The target is S-crystallin 4-like from Xenia sp. Carnegie-2017.

Target sequence: MAILRFLPREHGFMPETSLEIALADGIVDQIQDCVLKVIKMWFTKSPEKEKVKQDLNDNYFPKNLSYFEKMFQKNCKGQTYFFGEKVTYADINFFCFVNGFILSGQLEVPPILANYPGLTKTYTAMLNEPKLQNYLKNRPKTDGR

Starting minibinder sequence: SIAGMIALNEMFPEKIRGIDVDDDSDEEILEQLDEIERRLETRLNNISNNGPGYEEFRLAFPGMSRDLIERIIRRQLRIVRELKREIERRIRQ

Co-folded model of the target and the binder:
């Protein structure tokens, strides 16, 4: 079990409590399932790719974004990030999913987040973080599919 | 740092995004995935065993725990291996 990993003084970007760590791990596991679905779509050849992409956008993503929004609202404490005032690896993984897999590195808020105010809040906070601007503007970019 | 965690999470997707699925044969795709897998395995081994490049990595990404870094890389390996299995199935058909 992951209980022995609840020594947060030794792990940067960790949530504070054992429960929050377990919830963050569950959120990240589901984010990675979303990432795998996108990557499998990238590797599907046309014309089947268009059907897979449509299903992701119409069904899979709304279902998962609704789950992530629910988890955000339950744990954010009215603050900016999934677990409160401080960014955790859950927020970072979510940002990377949206920016790198829904977008292709464009520095914008994608329309798919419009119905998810909590997710929009954490994503936008990451996008506009002053400490990140030099990295985000200078990182390698590949046109995505 | 936050930038360091983002960079680590993005290195794998950028390499995957560079693969030309429409123009490369499945054999060429598999070869590229093999190379990505080998690089990820080397990085994981270096981090786990304090091997070459770990000291520079530690200095570049201060405040990141070894555990979080290893979890990111292991997740990336799982995805690459699943992709390889998918491409291998296509080659056999």
């Amino acid at each position: 079990m992951a209980i022995l990993r609840f020594l947060p003084r030794e792990h940067g970007f960790m949530p504070e409590t054992s429960l929050e760590i377990a919830l963050a791990d569950g959120i990240v596991d589901q984010i990675q399932d979303c990432v795998l679905k996108v990557i499998k779509m990238w590797f599907t050849k046309s014309p089947e790719k268009e059907k897979v992409k449509q299903d992701l956008n119409d069904n899979y993503f709304p279902k998962n974004l609704s789950y992530f929004e629910k988890m955000f609202q339950k744990n954010c404490k009215g603050q900016t990030y999934f677990f409160g005032e401080k960014v955790t690896y859950a927020d970072i993984n979510f940002f990377c999913f949206v920016n790198g897999f829904i977008l292709s590195g464009q520095l914008e808020v994608p329309p798919i987040l419009a119905n998810y105010p909590g997710l929009t809040k954490t994503y936008t906070a990451m996008l506009n973080e002053p400490k990140l601007q030099n990295y985000l503007k200078n990182r390698p970019k590949t046109d995505g599919r | 740092s936050i930038a360091g965690m983002i960079a680590l999470n993005e290195m794998f997707p950028e390499k995957i995004r560079g693969i030309d699925v429409d123009d490369d044969s499945d054999e060429e795709i598999l070869e590229q995935l093999d190379e990505i897998e080998r690089r990820l395995e080397t990085r994981l081994n270096n981090i786990s065993n304090n091997g070459p490049g770990y000291e520079e990595f530690r200095l570049a990404f201060p405040g990141m725990s070894r555990d979080l870094i290893e979890r990111i890389i292991r997740r990336q390996l799982r995805i690459v291996r699943e992709l390889k299995r998918e491409i291998e199935r296509r080659i056999r058909q």

All structures and outcomes here are computed predictions, not experimental measurements.

## Step 1

In the binder, Glu10 on helix 1 bonds with target Tyr135 and Arg139, while Ile79 on helix 4 only grazes the target. Evaluate Glu10Asp/Ile79Leu: better binder, worse binder, or equivalent?

Prediction: Better binder, and the new lead. Asp10 keeps the hydrogen bond and salt bridge, and Leu79 settles against target Val35, Leu36 and Ile39. Leucine's shape may suit this hydrophobic patch, though either replacement could contribute.

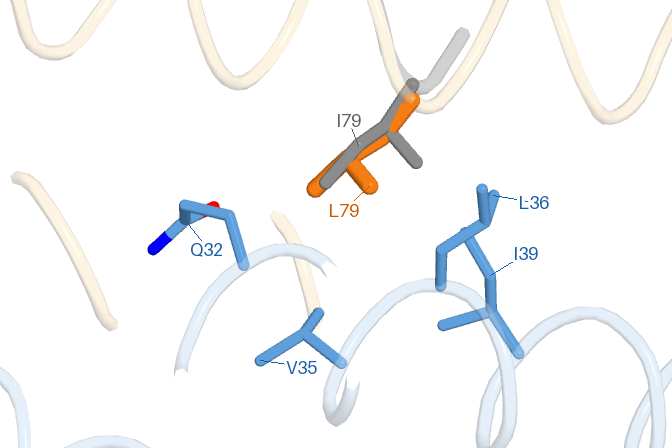
Ile79Leu beside target Gln32, Val35, Leu36 and Ile39, with the old side chain gray, the new one orange and target residues blue. Each close-up shows one of several predicted models, with close polar atoms joined by dashes; the discussion ignores those that don't recur across predictions.

## Step 2

Binder Ile16 rests against target Trp42 and Phe43; Met64, in a loop, has no lasting contact. Say we engineer in Ile16Leu/Met64Thr. Gain, loss, or no real change in binding?

Prediction: Gain, so both are carried forward. Leu16 adds target Ile39 and a backbone hydrogen bond to Arg145, while Thr64 stays unengaged. Fuller hydrophobic packing is a plausible, unisolated cause.

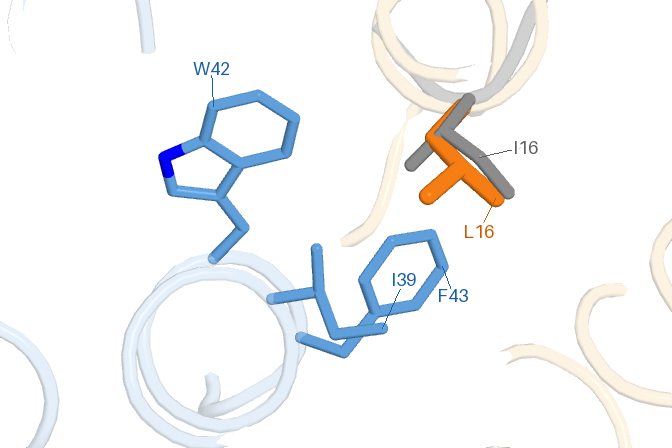
Ile16Leu with target Ile39, Trp42 and Phe43.

## Step 3

Binder loop residue Phe61 touches target Tyr135, and Leu83 on helix 4 meets Ile39 and Phe43. Does Phe61Met/Leu83Ile leave binding better or worse than the current lead's?

Prediction: Neither, and the lead stays. Met61 lets go of Tyr135, while Ile83 keeps its partners and adds Lys40. The changes may offset each other.

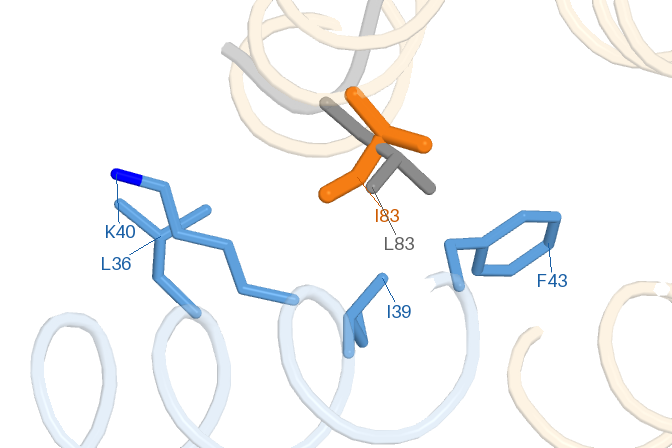
Leu83Ile with target Leu36, Ile39, Lys40 and Phe43.

## Step 4

Binder Asp26 on helix 2 forms a salt bridge with target Lys45, as Arg71 on helix 4 does with target Asp25. Does Asp26Glu/Arg71Gln compromise binding?

Prediction: No, it matches the lead and is not adopted. Both bridges disappear, though Glu26 still touches Lys45. These charge pairs seem dispensable, perhaps because water competes for them.

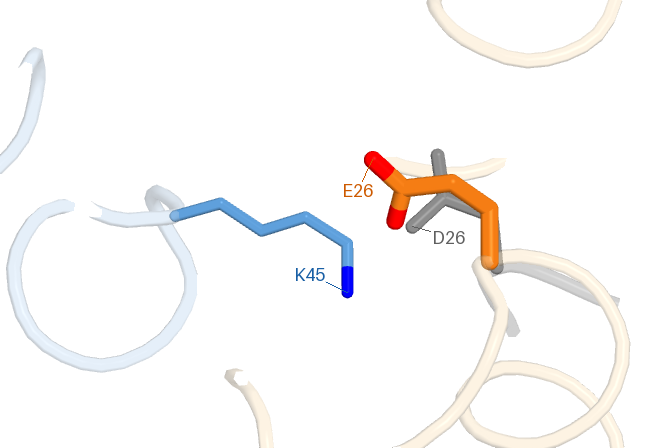
Asp26Glu with target Lys45.

## Step 5

Binder Ile2 lies among target Phe13, Val87, Ile92 and Leu132. Arg75, on helix 4, contacts target Val28 and hydrogen-bonds with Gln32. True or false: Ile2Met/Arg75Gln weakens binding.

Prediction: False; binding barely shifts, and the lead stands. Met2 trades Val87 for Met126 and Glu129, while Gln75 merely touches Gln32. Both sites apparently accept other flexible side chains.

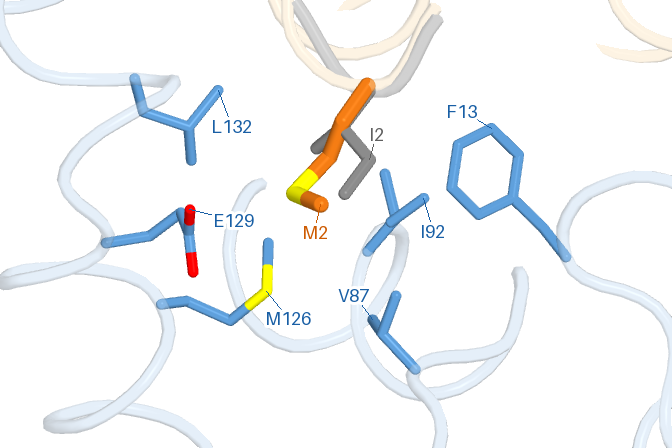
Ile2Met with target Phe13, Val87, Ile92, Met126, Glu129 and Leu132.

## Step 6

Binder Met5 nestles against target Phe13 and Ile92, Asp26 pairs with Lys45, and Arg75 meets Val28 and Gln32. Evaluate Met5Tyr/Asp26Pro/Arg75Glu: better, worse, or equivalent?

Prediction: Much worse, so it is dropped. Tyr5 adds a hydrogen bond to target Asn93, but Pro26 and Glu75 disengage, and binder Asp24 loses its backbone bond to Lys45. Ring bulk, proline's rigidity or the charge reversal could each be responsible.

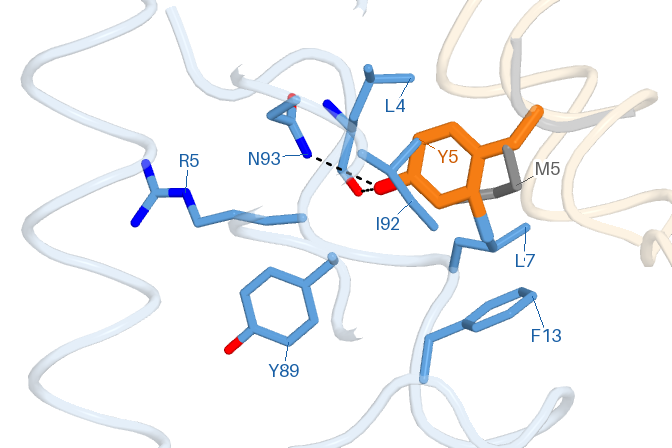
Met5Tyr with target residues including Phe13, Tyr89, Ile92 and Asn93.

## Step 7

Binder Asn9 touches target Cys96, loop residue Val21 lies against Phe43 and Lys45, and Glu86 on helix 4 brushes Lys40. Say we introduce Asn9Ser/Val21Ile/Glu86Gln. Gain, loss, or no real change?

Prediction: No real change, and no new lead. Ser9 keeps Cys96, and Ile21 keeps Phe43. Gln86 hydrogen-bonds to the backbone of Lys40 and Phe43, possibly compensating as binder Asp22 loses its bonds to target Ser46.

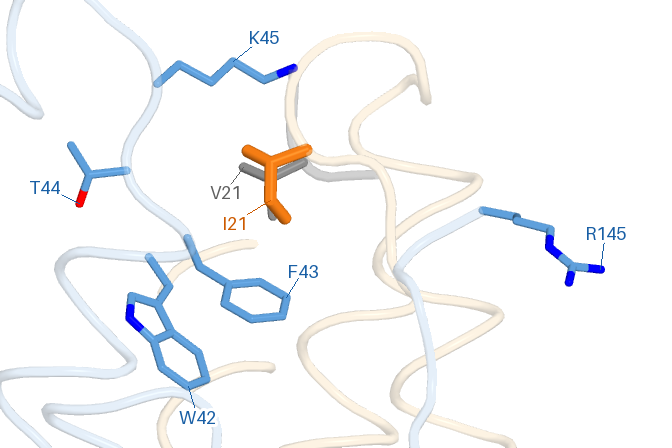
Val21Ile with target Trp42, Phe43, Thr44, Lys45 and Arg145.

## Step 8

On binder helix 4, Leu79 covers target Gln32, Val35, Leu36 and Ile39, and Glu82 touches Leu36. Is binding better or worse with Leu79Ile/Glu82Tyr?

Prediction: Worse, and the pair is discarded. Ile79 retains only Ile39, and Tyr82 moves to Lys40. Together with step 1, this suggests that leucine, branching farther from the backbone, reaches the patch better.

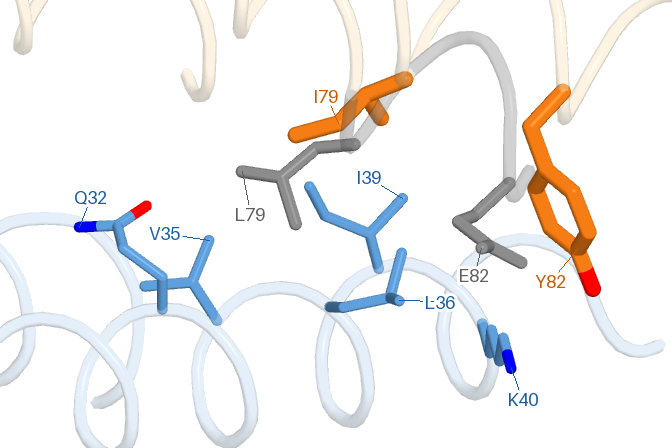
Leu79Ile/Glu82Tyr with target Gln32, Val35, Leu36, Ile39 and Lys40.

## Step 9

Binder Arg17, on helix 1, lies along target Trp42 and hydrogen-bonds to Ser104 and the backbone of Gly100 and Leu103. Val21 meets target Phe43 and Lys45, and Arg75 meets Val28 and Gln32. Does Arg17Asp/Val21His/Arg75Ser compromise binding?

Prediction: Yes, severely, and the lead is kept. The binder shifts position, His21 reaches Trp42, and Ser75 retains only Gln32. Asp17 pairs with target Arg145 but cannot donate arginine's hydrogen bonds, likely part of the cost.

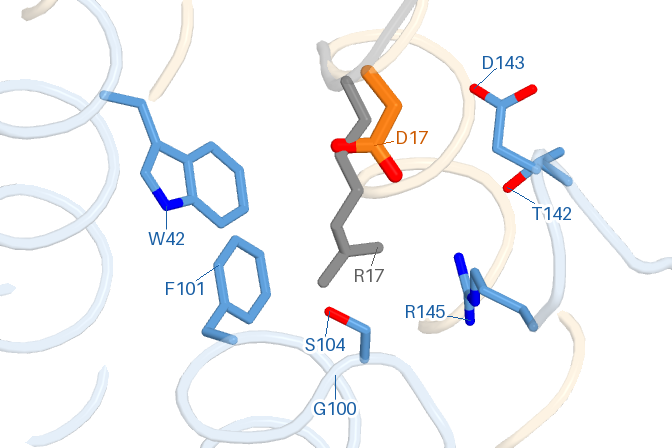
Arg17Asp with target residues including Trp42, Gly100, Ser104 and Arg145.

## Step 10

Binder Val21 also makes a backbone hydrogen bond to target Lys45, while Glu86 scarcely reaches Lys40. True or false: Val21Phe/Glu86Asp weakens binding.

Prediction: True, by a wide margin, so neither is kept. Phe21 adds target Trp42 and Arg145, and Asp86 forms a salt bridge with Lys40, yet binder helix 1 loses packing against Trp42, Ile92 and Arg139. The ring may disturb how the binder sits.

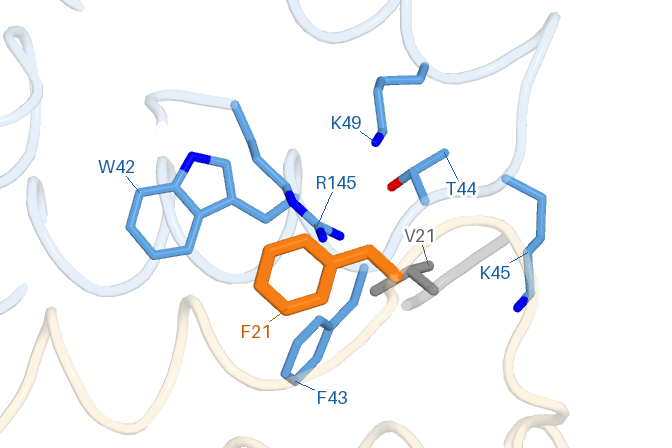
Val21Phe with target residues including Trp42, Phe43, Lys45 and Arg145.

## Step 11

Binder Ile6 sits among target Phe95, Cys96, Leu132 and Tyr135. Leu33 on helix 2 and Leu83 both touch target Phe43. Evaluate Ile6Trp/Leu33Tyr/Leu83Phe: better, worse, or equivalent?

Prediction: Far worse, and rejected. The binder shifts, Trp6 trades Leu132 for target Ile3 and Leu136, and Tyr33 loses contact, though Phe83 keeps its partners. Together, these rings probably overfill spaces suited to aliphatic side chains.

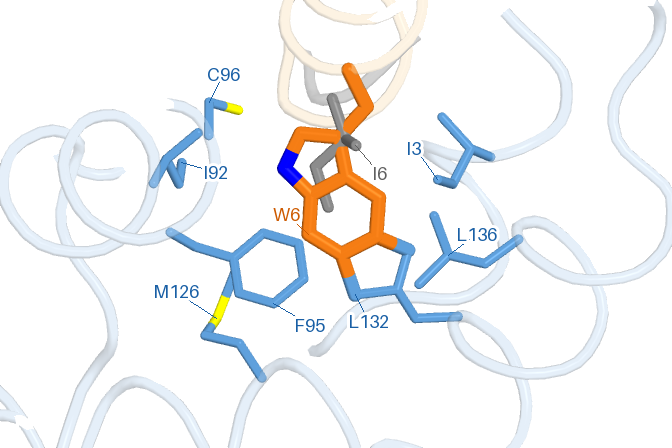
Ile6Trp with target residues including Ile3, Phe95, Cys96, Leu132 and Leu136.

## Step 12

Beside Val21 and its partners, target Phe43 and Lys45, binder Asp22 hydrogen-bonds to target Ser46. Say we make Val21Glu/Asp22Glu. Gain, loss, or no real change?

Prediction: No real change; the lead remains. Both glutamates pair with target Lys49, and Glu21 also with Arg145. These attractions may only balance lost packing against Trp42, Phe43 and Ile92 elsewhere.

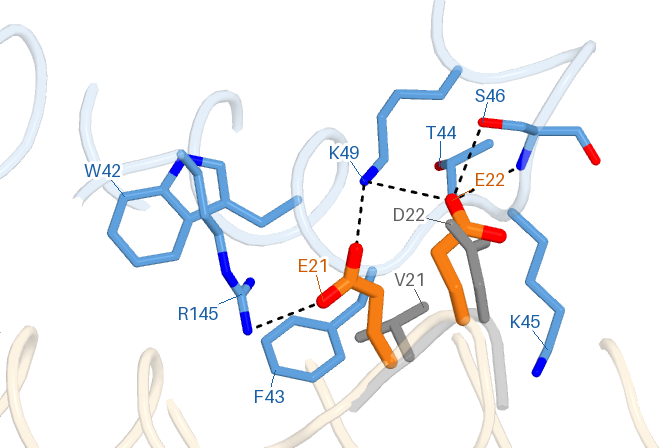
Val21Glu/Asp22Glu with target residues including Phe43, Lys45, Ser46, Lys49 and Arg145.

## Step 13

Binder Ile2 occupies the patch around target Phe13 and Ile92, and Arg78 on helix 4 skims Gln32. Does Ile2Tyr/Arg78Tyr leave binding better or worse?

Prediction: Neither, so we keep the lead. Tyr2 exchanges Ile92 for target Glu129 and Lys131, and Tyr78 leans on Gln32. Near the chain's end, position 2 seems to have room for a ring.

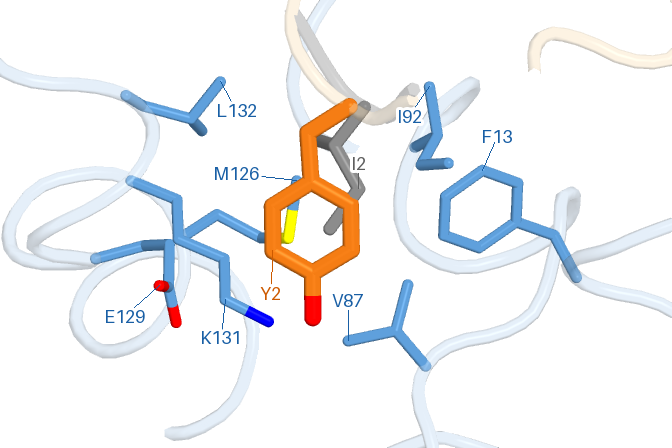
Ile2Tyr with target residues including Phe13, Ile92, Glu129 and Lys131.

## Step 14

Binder Glu14 grazes target Pro140 and Thr142; Leu16 contacts Ile39, Trp42 and Phe43; and Leu68, on helix 4, meets Phe13 and Tyr89. Does Glu14Leu/Leu16Ile/Leu68Tyr compromise binding?

Prediction: Yes, and it is set aside. Leu14 lies against target Pro140, Lys141 and Thr142, but Ile16 loses Ile39 and Tyr68 only brushes His11. The lost hydrophobic contacts probably outweigh the new ones.

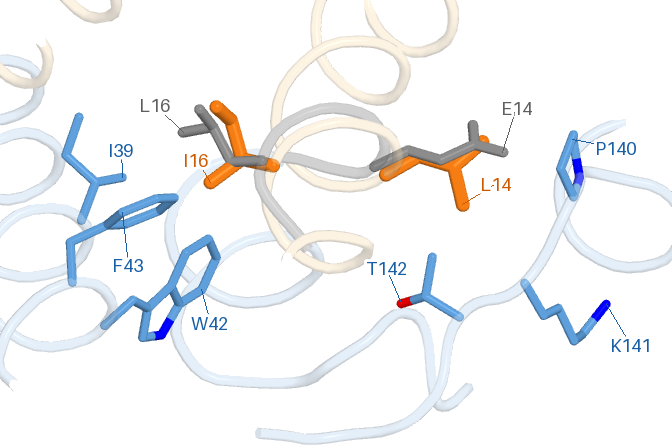
Glu14Leu/Leu16Ile with target Ile39, Trp42, Phe43, Pro140, Lys141 and Thr142.

## Step 15

Binder Ser1 just reaches target Phe13, Phe12 rests on Phe101, and Val21 meets Phe43 and Lys45. True or false: Ser1Trp/Phe12Trp/Val21Met weakens binding.

Prediction: True, greatly, and the lead stands. Trp1 settles on Phe13 and Trp12 adds target Ile39, but Met21 stops packing against Lys45, and binder Arg17 loses its bond to target Leu103. Added bulk may unseat helix 1.

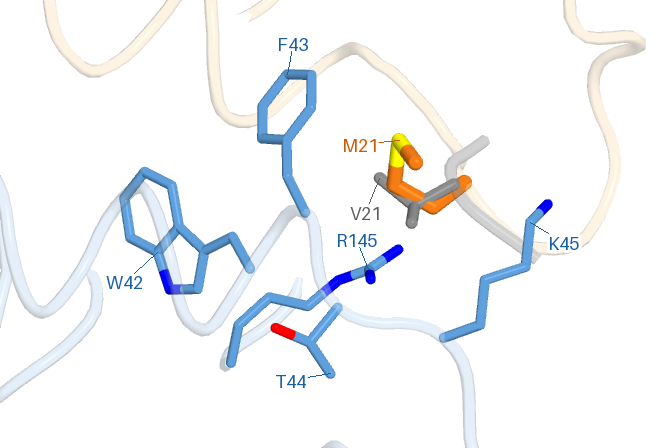
Val21Met with target Trp42, Phe43, Thr44, Lys45 and Arg145.

## Step 16

Binder Ser1, Glu14 and loop residue Gly63 make glancing contacts with target Phe13, Thr142 and Glu10, respectively. Evaluate Ser1Lys/Glu14Asp/Gly63Lys: better, worse, or equivalent?

Prediction: Worse, and not retained. Asp14 touches Thr142, neither lysine engages firmly, and binder Ile2 loses target Val87. These small changes do not clearly explain the decline.

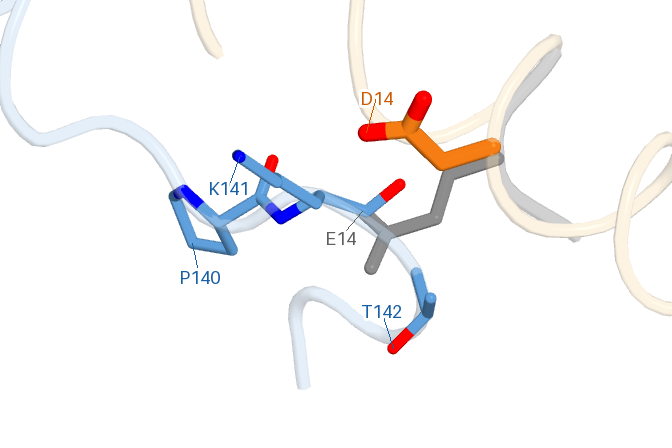
Glu14Asp with target Pro140, Lys141 and Thr142.

## Step 17

Binder Ile2 and Ile6 share the hydrophobic surface that includes target Ile92, Phe95 and Leu132, while loop residue Ser65 grazes target Glu10. Say we build Ile2Ala/Ile6Val/Ser65Pro. Gain, loss, or no real change?

Prediction: Gain, giving a new lead. Ala2 keeps only Ile92, Val6 keeps all of isoleucine's partners, and Pro65 meets target Phe13. Smaller side chains may seat helix 1 more snugly, or proline may steady the loop.

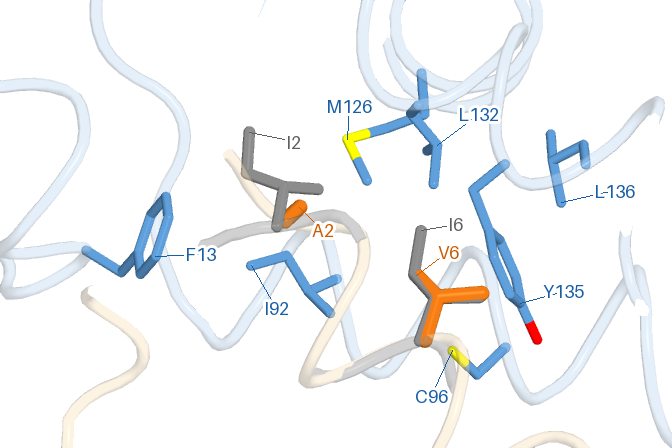
Ile2Ala/Ile6Val with target residues including Phe13, Ile92, Cys96, Leu132 and Tyr135.

## Step 18

Binder Arg75 now hydrogen-bonds to target Asn93 as well as Gln32, and Glu86 still brushes Lys40. Is binding better or worse with Arg75Leu/Glu86Phe?

Prediction: About equal, so the lead is unchanged. Leu75 gives up the hydrogen bonds but touches Gln32, while Phe86 lies against target Lys40 and Phe43. New packing may offset the lost bonds.

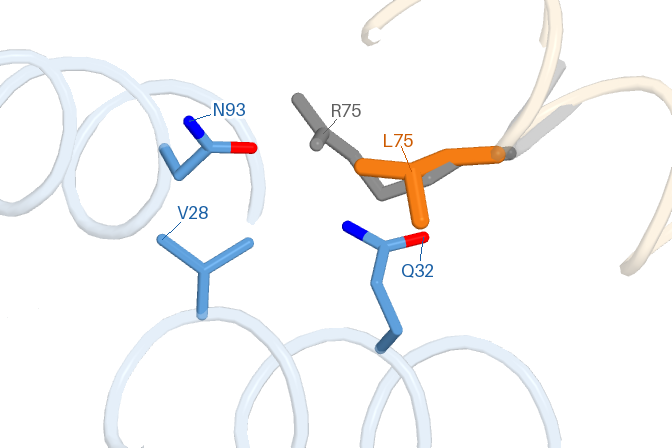
Arg75Leu with target Val28, Gln32 and Asn93.

## What the predictions favor

The best design comes from step 17 and is predicted to bind far better than the start, with a confidently modelled interface. It carries Ile2Ala/Ile6Val/Glu10Asp/Ile16Leu/Met64Thr/Ser65Pro/Ile79Leu.

Final sequence: SAAGMVALNDMFPEKLRGIDVDDDSDEEILEQLDEIERRLETRLNNISNNGPGYEEFRLAFPGTPRDLIERIIRRQLRLVRELKREIERRIRQ

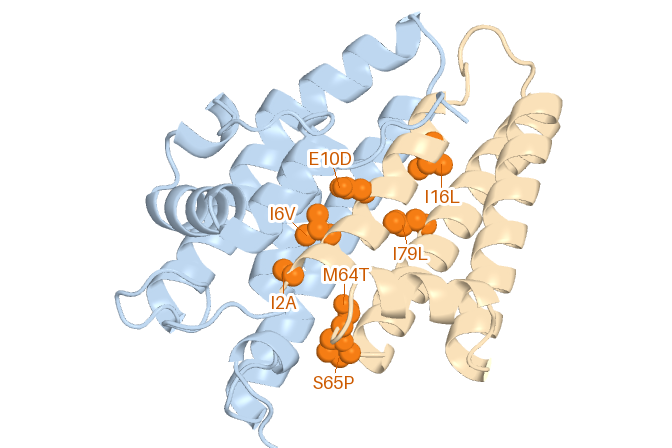
The whole final complex, with the target pale blue, the binder pale orange and side chains that differ from the start as orange spheres.

Because replacements come in groups, individual preferences are inferences. The predictions favor well-fitted aliphatic side chains on binder helices 1 and 4: leucine at 16 against target Ile39, Trp42 and Phe43, leucine at 79 against Val35, Leu36 and Ile39, and a compact residue at 6 against Phe95 and Leu132. Alanine suffices at 2, and proline at 65 and leucine at 68 cover target Phe13.

Among polar contacts, the models favor keeping binder Arg17 bonded to target Gly100, Leu103 and Ser104, Asp10 paired with Tyr135 and Arg139, and the loop backbone at 21 bonded to Lys45. Valine, isoleucine and glutamate all appear tolerated at 21.

They disfavor designs with aromatic rings at binder positions 5, 6, 21 or 68, methionine at 21, a return to isoleucine at 16 or 79, proline at 26, or glutamate or serine at 75. Extra bulk and extra salt bridges bring no dependable predicted gain; fit seems to matter more.